Designing a minibinder for ferrous iron transport protein A

The binder covers a surface of bacterial ferrous iron transport protein A where strands lie beside helices, presenting hydrophobic side chains among polar and charged ones. Every structure and binding effect described here is computed, not measured.

Target sequence: MMPLSFAKPGEQVMVTRVSGNAEIKKHLEDLGFVAGTPVQIIASPGSGNIIVGLKESRLAITDQMAAKIMVQ

Starting binder, 94 residues: SAATPELIRAILRNVFGVRLPPEEEERVVAELAGELARIYAEAGGAEYGIPFVIGADMENAPAFRRFYASLSPANRARYRRLQARYRELRRRQQ

Computed backbone of the complex, before any changes:
């Protein structure tokens, strides 16, 4: 189990849990980061964000928020 | 910050699949970065990021709706123009 921020482009991981305060957890879970969800790492442009895929959708999140998403 | 040229370029290439000649890409990146920076200044989105969506399901997500509802009317219009601009560029590639 590791933070999503450690995953590299081209990898697929699975969400195990979301950490952080209640507001952060709700926000990330509302975006679809819930336990059992596969996440594809699309790009890591080095600007403090990563781009990930959830099912057919893609989104940019900050490295800070990615560090709160635990994956395996 | 969150509206850096590198992020905008990554979104063009990896979220919307847009491939542009280098000079045109630089102009588009500069255009979009300025608009995105104005939205971030109001919404404080640097902490969470701004959702960029290809699929209709994500546009209906509660977090997206709350983000959008938090914007002033001017920044909602700006966000809609940004989305339209990205989608227009994507359509040209198809």
């Amino acid at each position: 189990m590791m933070p999503l921020s450690f995953a590299k482009p081209g990898e697929q991981v699975m969400v195990t849990r979301v950490s952080g305060n209640a507001e952060i957890k709700k926000h990330l879970e509302d975006l679809g980061f819930v336990a059992g969800t596969p996440v594809q790492i699309i790009a890591s442009p080095g600007s403090g964000n990563i781009i990930v895929g959830l099912k057919e959708s893609r989104l940019a999140i900050t490295d800070q928020m990615a560090a709160k998403i635990m994956v395996q | 910050s969150a509206a850096t040229p590198e992020l905008i370029r990554a979104i063009l290439r990896n979220v919307f699949g847009v491939r542009l000649p280098p000079e045109e890409e630089e102009r588009v990146v500069a255009e979009l970065a300025g608009e995105l920076a104005r939205i971030y200044a109001e919404a404080g989105g640097a902490e969470y990021g701004i959702p960029f969506v290809i699929g209709a399901d994500m546009e209906n997500a509660p977090a997206f709706r709350r983000f959008y509802a938090s914007l002033s009317p001017a920044n909602r219009a700006r966000y809609r123009r940004l989305q339209a601009r990205y989608r227009e560029l994507r359509r040209r590639q198809q």

Initially, the binder's first helix lies across target Ala43, Pro45, Asn49 and Ile51, while its third helix meets target Asp30 and Leu31. Each mutant is made from, and compared with, the best binder so far, called the parent.

What follows from glutamine in place of Leu7 and asparagine in place of Pro62? The pair is expected to reduce affinity. Leu7, in the first helix, rests against target Asn49 and Ala60, while Pro62, in the third, has no lasting contact. The mutant cannot be placed reliably. Lost hydrophobic packing is plausible, but either mutation could be responsible.

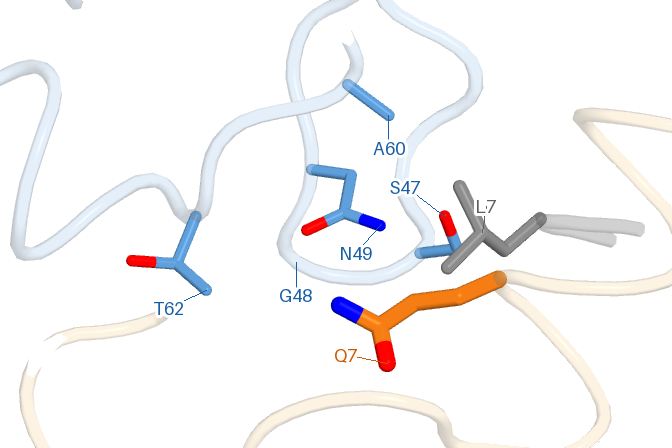
Glutamine (orange) in place of Leu7 (gray), with target residues including Asn49 and Ala60 in blue. These views use one predicted model apiece and draw its polar contacts as dashes; the text follows the consensus of the predictions, so the two can differ.

How does the binder fare with glutamate in place of Asn14 and phenylalanine in place of Ile50? Affinity is expected to rise, and this mutant becomes the parent. Position 14, in the first helix, stays against target Ala43. In the binder's strand, isoleucine only grazes target Ala60, whereas phenylalanine reaches target His27 and Leu31. The ring's broader surface may help, as may the new charge.

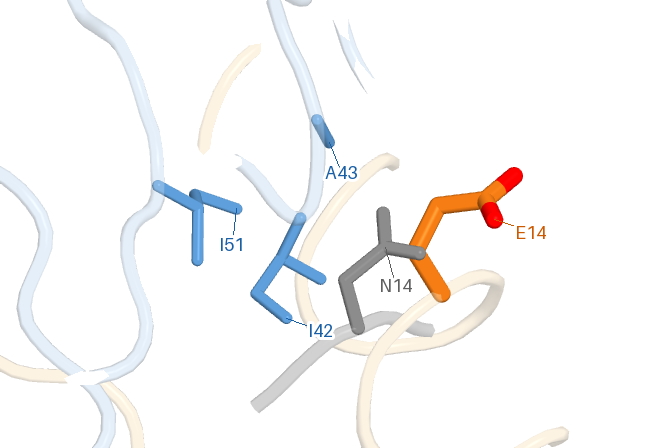
Glutamate in place of Asn14, with target Ile42, Ala43 and Ile51.

What about glutamine in place of Glu6 and threonine in place of Glu47? Together they are predicted to reduce affinity. In the first helix, Gln6 firms up faint contacts with target Pro45 and Ser47 and hydrogen-bonds to the Pro45 backbone, while loop position 47 loses a marginal contact with target Met65. These contacts do not readily explain the decline.

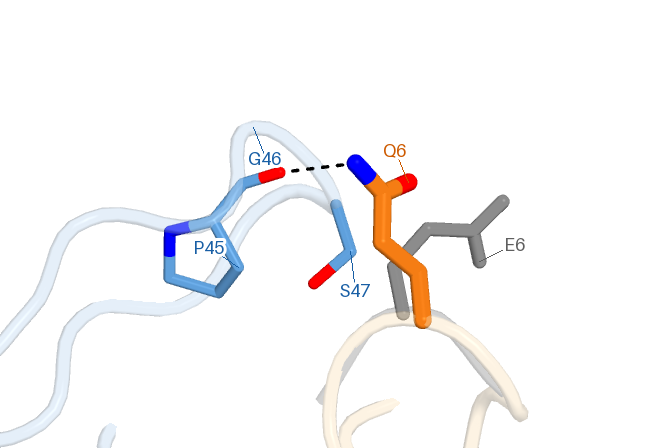
Glutamine in place of Glu6, with target Pro45, Gly46 and Ser47.

What happens with isoleucine back in place of Phe50? Lower affinity is expected. Packing against target His27 and Leu31 disappears, and binder Pro51 leaves target Ala60, although binder Arg66 gains contact with target Asp30. This single mutation shows that phenylalanine is preferred here, probably because it reaches the target helix.

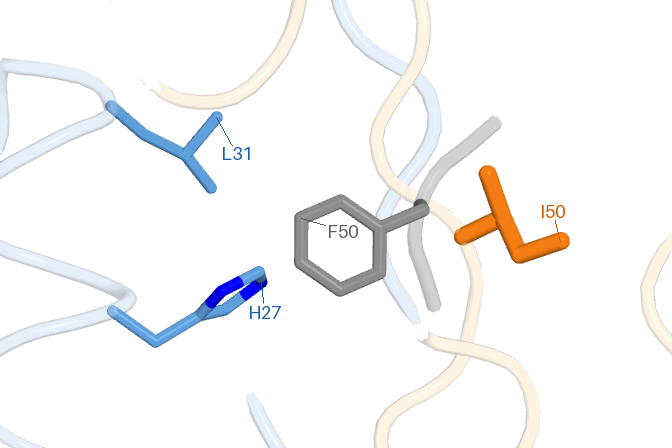
Isoleucine in place of Phe50, with target His27 and Leu31.

How do tyrosine in place of Ile11 and tryptophan in place of Phe52 affect binding? They are expected to reduce affinity. Tyr11, in the first helix, meets target Ile51 more fully than isoleucine does. However, strand position 52 loses its light contact with target Arg58, Leu59 and Ala60, and binder Pro51 also leaves Ala60. The added bulk may keep the strand from settling.

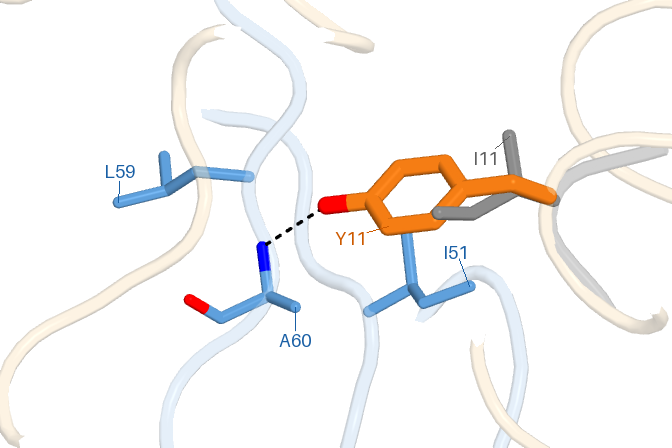
Tyrosine in place of Ile11, with target Ile51, Leu59 and Ala60.

What comes of histidine in place of Ile11 and glycine in place of Ala61? Predicted affinity falls sharply. In the parent, Ile11 brushes target Ile51 and loop residue Ala61 lies against target Glu56 and Ser57; the mutant has no dependable binding arrangement. A more polar helix face or a looser loop could be the cause.

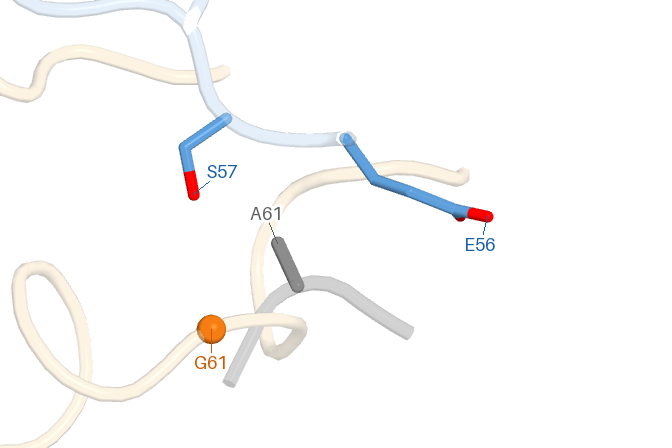
Glycine in place of Ala61, overlaid on the parent's pose, with target Glu56 and Ser57.

What does glutamate in place of Leu7 do? It is expected to reduce affinity greatly. Leucine nestles among target Asn49, Ile51 and Ala60, and the mutant's position on the target is uncertain. Burying a carboxylate on this largely nonpolar patch would probably strip away its water with little compensation.

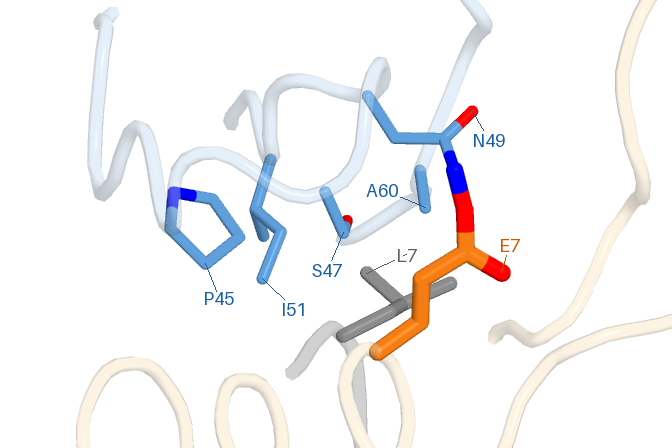
Glutamate in place of Leu7, with target Asn49, Ile51 and Ala60.

And glutamine in place of Ala10, with asparagine in place of Asp57? A large loss of affinity is predicted. Ala10, in the first helix, sits against target Pro45, while loop residue Asp57 skims target Glu56. Glutamine may be too large for alanine's space, but no reliable complex emerges and the two effects cannot be separated.

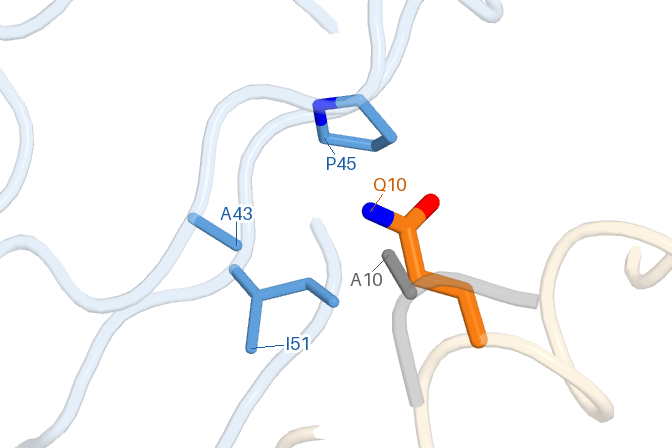
Glutamine in place of Ala10, with target Ala43, Pro45 and Ile51.

How does serine in place of Leu7 compare with the parent? Its expected affinity is lower. Serine hydrogen-bonds to target Asn49, as does binder Thr4, and binder Ala2 gains contact with target Ala60 and Ile61. These gains apparently cannot repay the loss of leucine's packing and of binder Pro51's contact with target Ala60.

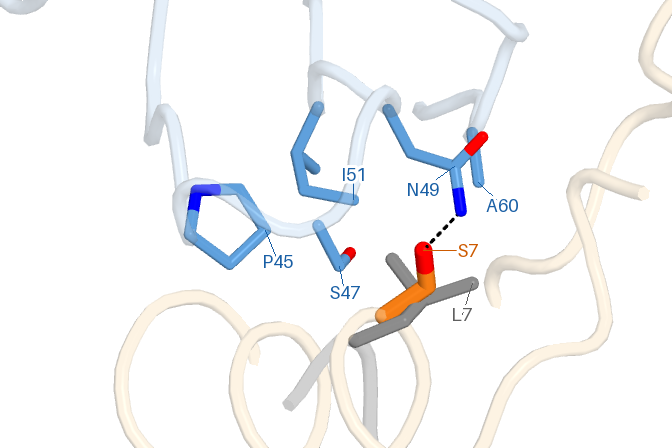
Serine in place of Leu7, with target Asn49, Ile51 and Ala60.

What is the effect of asparagine in place of Gly55 and serine in place of Ala61? These loop mutations are expected to enhance affinity, and both are carried forward. Asn55 reaches target Arg58 where glycine has no steady partner, while position 61 lets go of target Glu56 and Ser57. Binder Ile54 gains target Leu59 and Ala60, binder Pro51 trades target Ala60 for Leu31, and binder Tyr48 leaves target His27. The benefit may come from reseating this whole stretch.

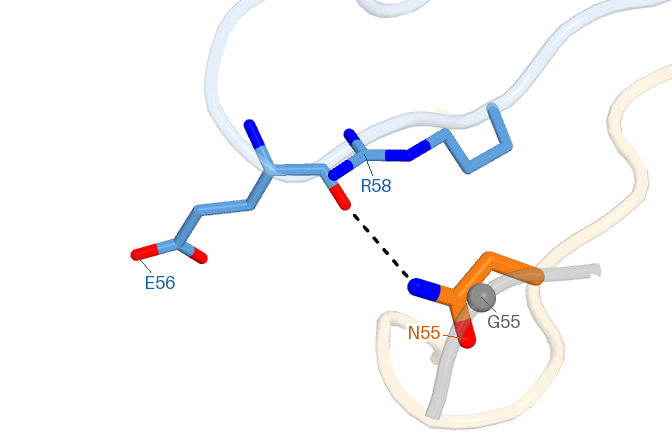
Asparagine in place of Gly55, with target Glu56 and Arg58 and the earlier binder overlaid on the new pose.

What happens with valine in place of Pro51? It is expected to enhance affinity greatly, and the mutant becomes the parent. This strand position keeps target Leu31 and Ile61 and exchanges Met65 for Leu59. New backbone hydrogen bonds join binder Tyr48 to target Met65 and binder Phe50 to target Thr62. Proline constrains the backbone and lacks an amide hydrogen, whereas valine favors extended strands, so it probably lets the two proteins pair more regularly.

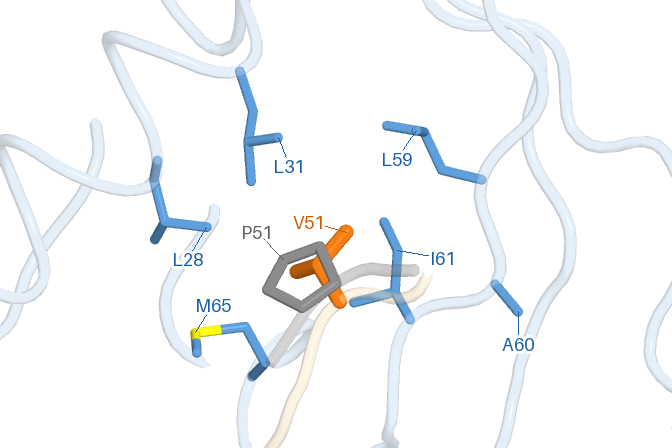
Valine in place of Pro51, with target Leu31, Leu59, Ile61 and Met65.

What about alanine in place of Phe50 and serine in place of Ile54? The prediction is reduced affinity. Ala50 touches target Leu31 and Met65 but loses the bonds to Thr62. Ser54 keeps its backbone bond to target Arg58 and adds another hydrogen bond there, yet gives up target Ile51, Leu59 and Ala60. Binder Val51 also leaves target Leu31 and Leu59. New hydrogen bonds nearby seem insufficient to offset the lost hydrophobic cover.

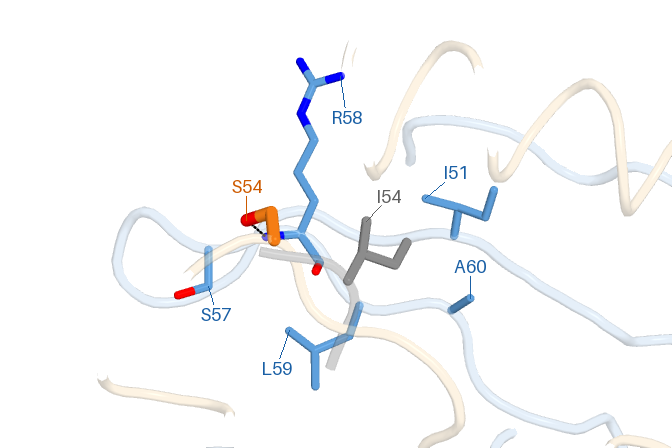
Serine in place of Ile54, with target Ile51, Arg58, Leu59 and Ala60.

How does the binder respond to glutamate in place of Asn55 and histidine in place of Ala63? Expected affinity drops steeply. Glu55 stays against target Arg58 and adds a backbone bond, while His63, in the third helix, contacts target Asp30 as well as Leu31. However, binder Tyr48 loses target Ile24 and its bond to target Met65. The local gains may come at the price of a poorer fit elsewhere.

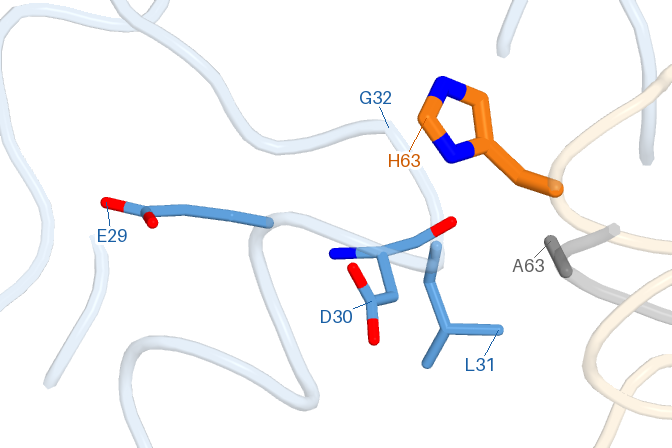
Histidine in place of Ala63, with target Asp30 and Leu31.

What follows from glutamine in place of Gly49 and asparagine in place of Phe50? The pair is expected to reduce affinity substantially. Loop position 49 loses faint contacts with target Gln64 and Met65, although Asn50 still pairs with target Thr62. Binder Tyr48 loses the same interactions as in the previous mutant, and binder Glu47 approaches the similarly charged target Glu23. The loop may need glycine's flexibility, the neighboring ring, or both.

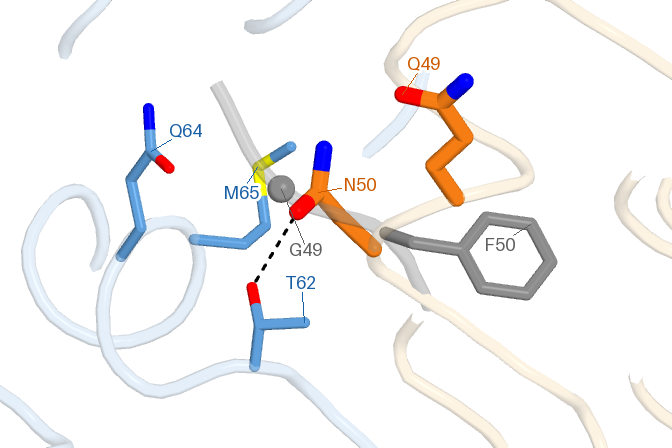
Asparagine in place of Phe50 and glutamine in place of Gly49, with target Thr62, Gln64 and Met65.

What does lysine in place of Glu14 do? Much weaker affinity is predicted. Either side chain touches target Ala43, but the backbone bonds from binder Tyr48 and Phe50 to target Met65 and Thr62 vanish, while Tyr48 regains target His27. Charge reversal may alter how the binder sits; the local contact offers no explanation.

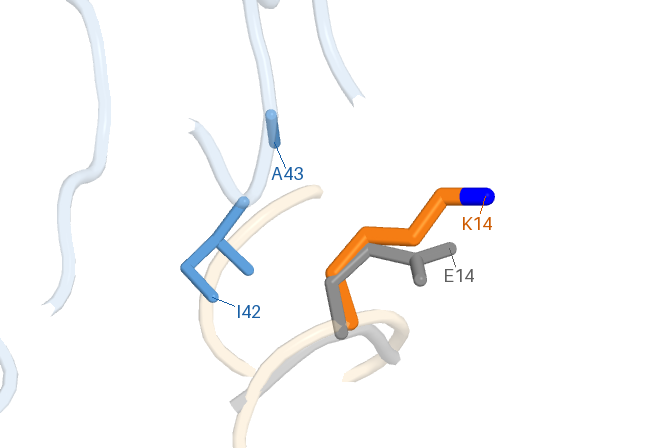
Lysine in place of Glu14, with target Ile42 and Ala43.

How does tryptophan in place of Val51 fare? It is expected to reduce affinity severely. The ring retains target Leu31, Leu59 and Ile61 and adds Ala60, but the binder moves, losing backbone pairing with target Thr62 and Met65 and contact with target Ile24. Tryptophan probably wedges the surfaces apart.

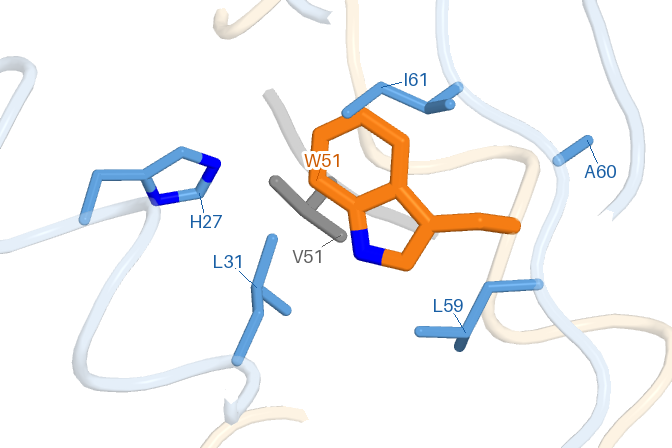
Tryptophan in place of Val51, with target Leu31, Leu59 and Ile61 and the parent overlaid on the new pose.

What comes of glycine in place of Val51 and glutamate in place of Phe52? Computed affinity is far lower. Glycine gives up valine's hydrophobic contacts and merely grazes target Ala60. Glu52 keeps the backbone bond to target Ala60 but leans on Ile61 instead. The binder shifts, and its Leu7 leaves target Ile51 and Ala60. A more flexible, charged strand probably suits this nonpolar surface poorly.

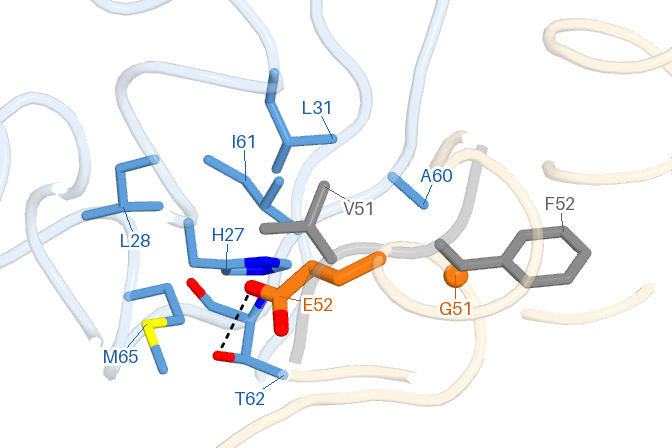
Glutamate in place of Phe52 and glycine in place of Val51, with target Leu31, Ala60 and Ile61.

The best design overall carries Glu14, Phe50, Val51, Asn55 and Ser61. Its complex is modelled with confidence, and its expected affinity is far above that of the starting binder.

Final sequence: SAATPELIRAILREVFGVRLPPEEEERVVAELAGELARIYAEAGGAEYGFVFVINADMENSPAFRRFYASLSPANRARYRRLQARYRELRRRQQ

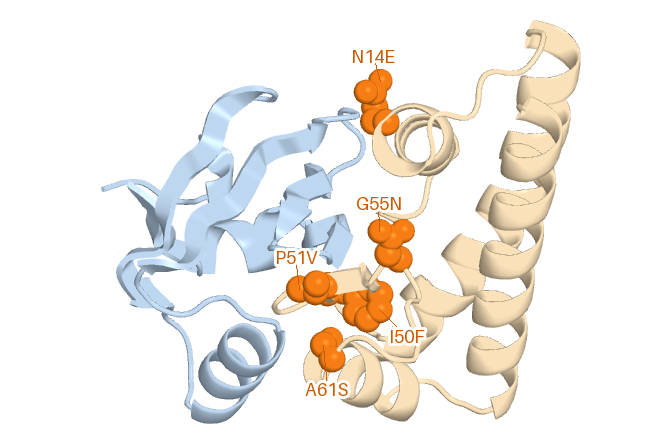
The final complex, with the target pale blue, the binder pale orange and side chains that differ from the start as orange spheres.

For this target, the predictions favor a binder strand and flanking loops whose backbone at positions 48, 50, 52 and 54 pairs with target Met65, Thr62, Ala60 and Arg58. Binder position 51 does best with a compact, strand-forming hydrophobic residue, valine, against target Leu31, Leu59 and Ile61. Single mutations also support leucine at binder position 7, phenylalanine over isoleucine at 50, and glutamate over lysine at 14. Paired mutations suggest, less firmly, small residues at 10, 49 and 63, hydrophobic ones at 11, 52 and 54, and Asn55 together with Ser61.

The predictions disfavor polar or charged residues at binder position 7, and proline, tryptophan and probably glycine at 51. They also warn against gaining a local contact or hydrogen bond at the expense of backbone pairing or hydrophobic packing.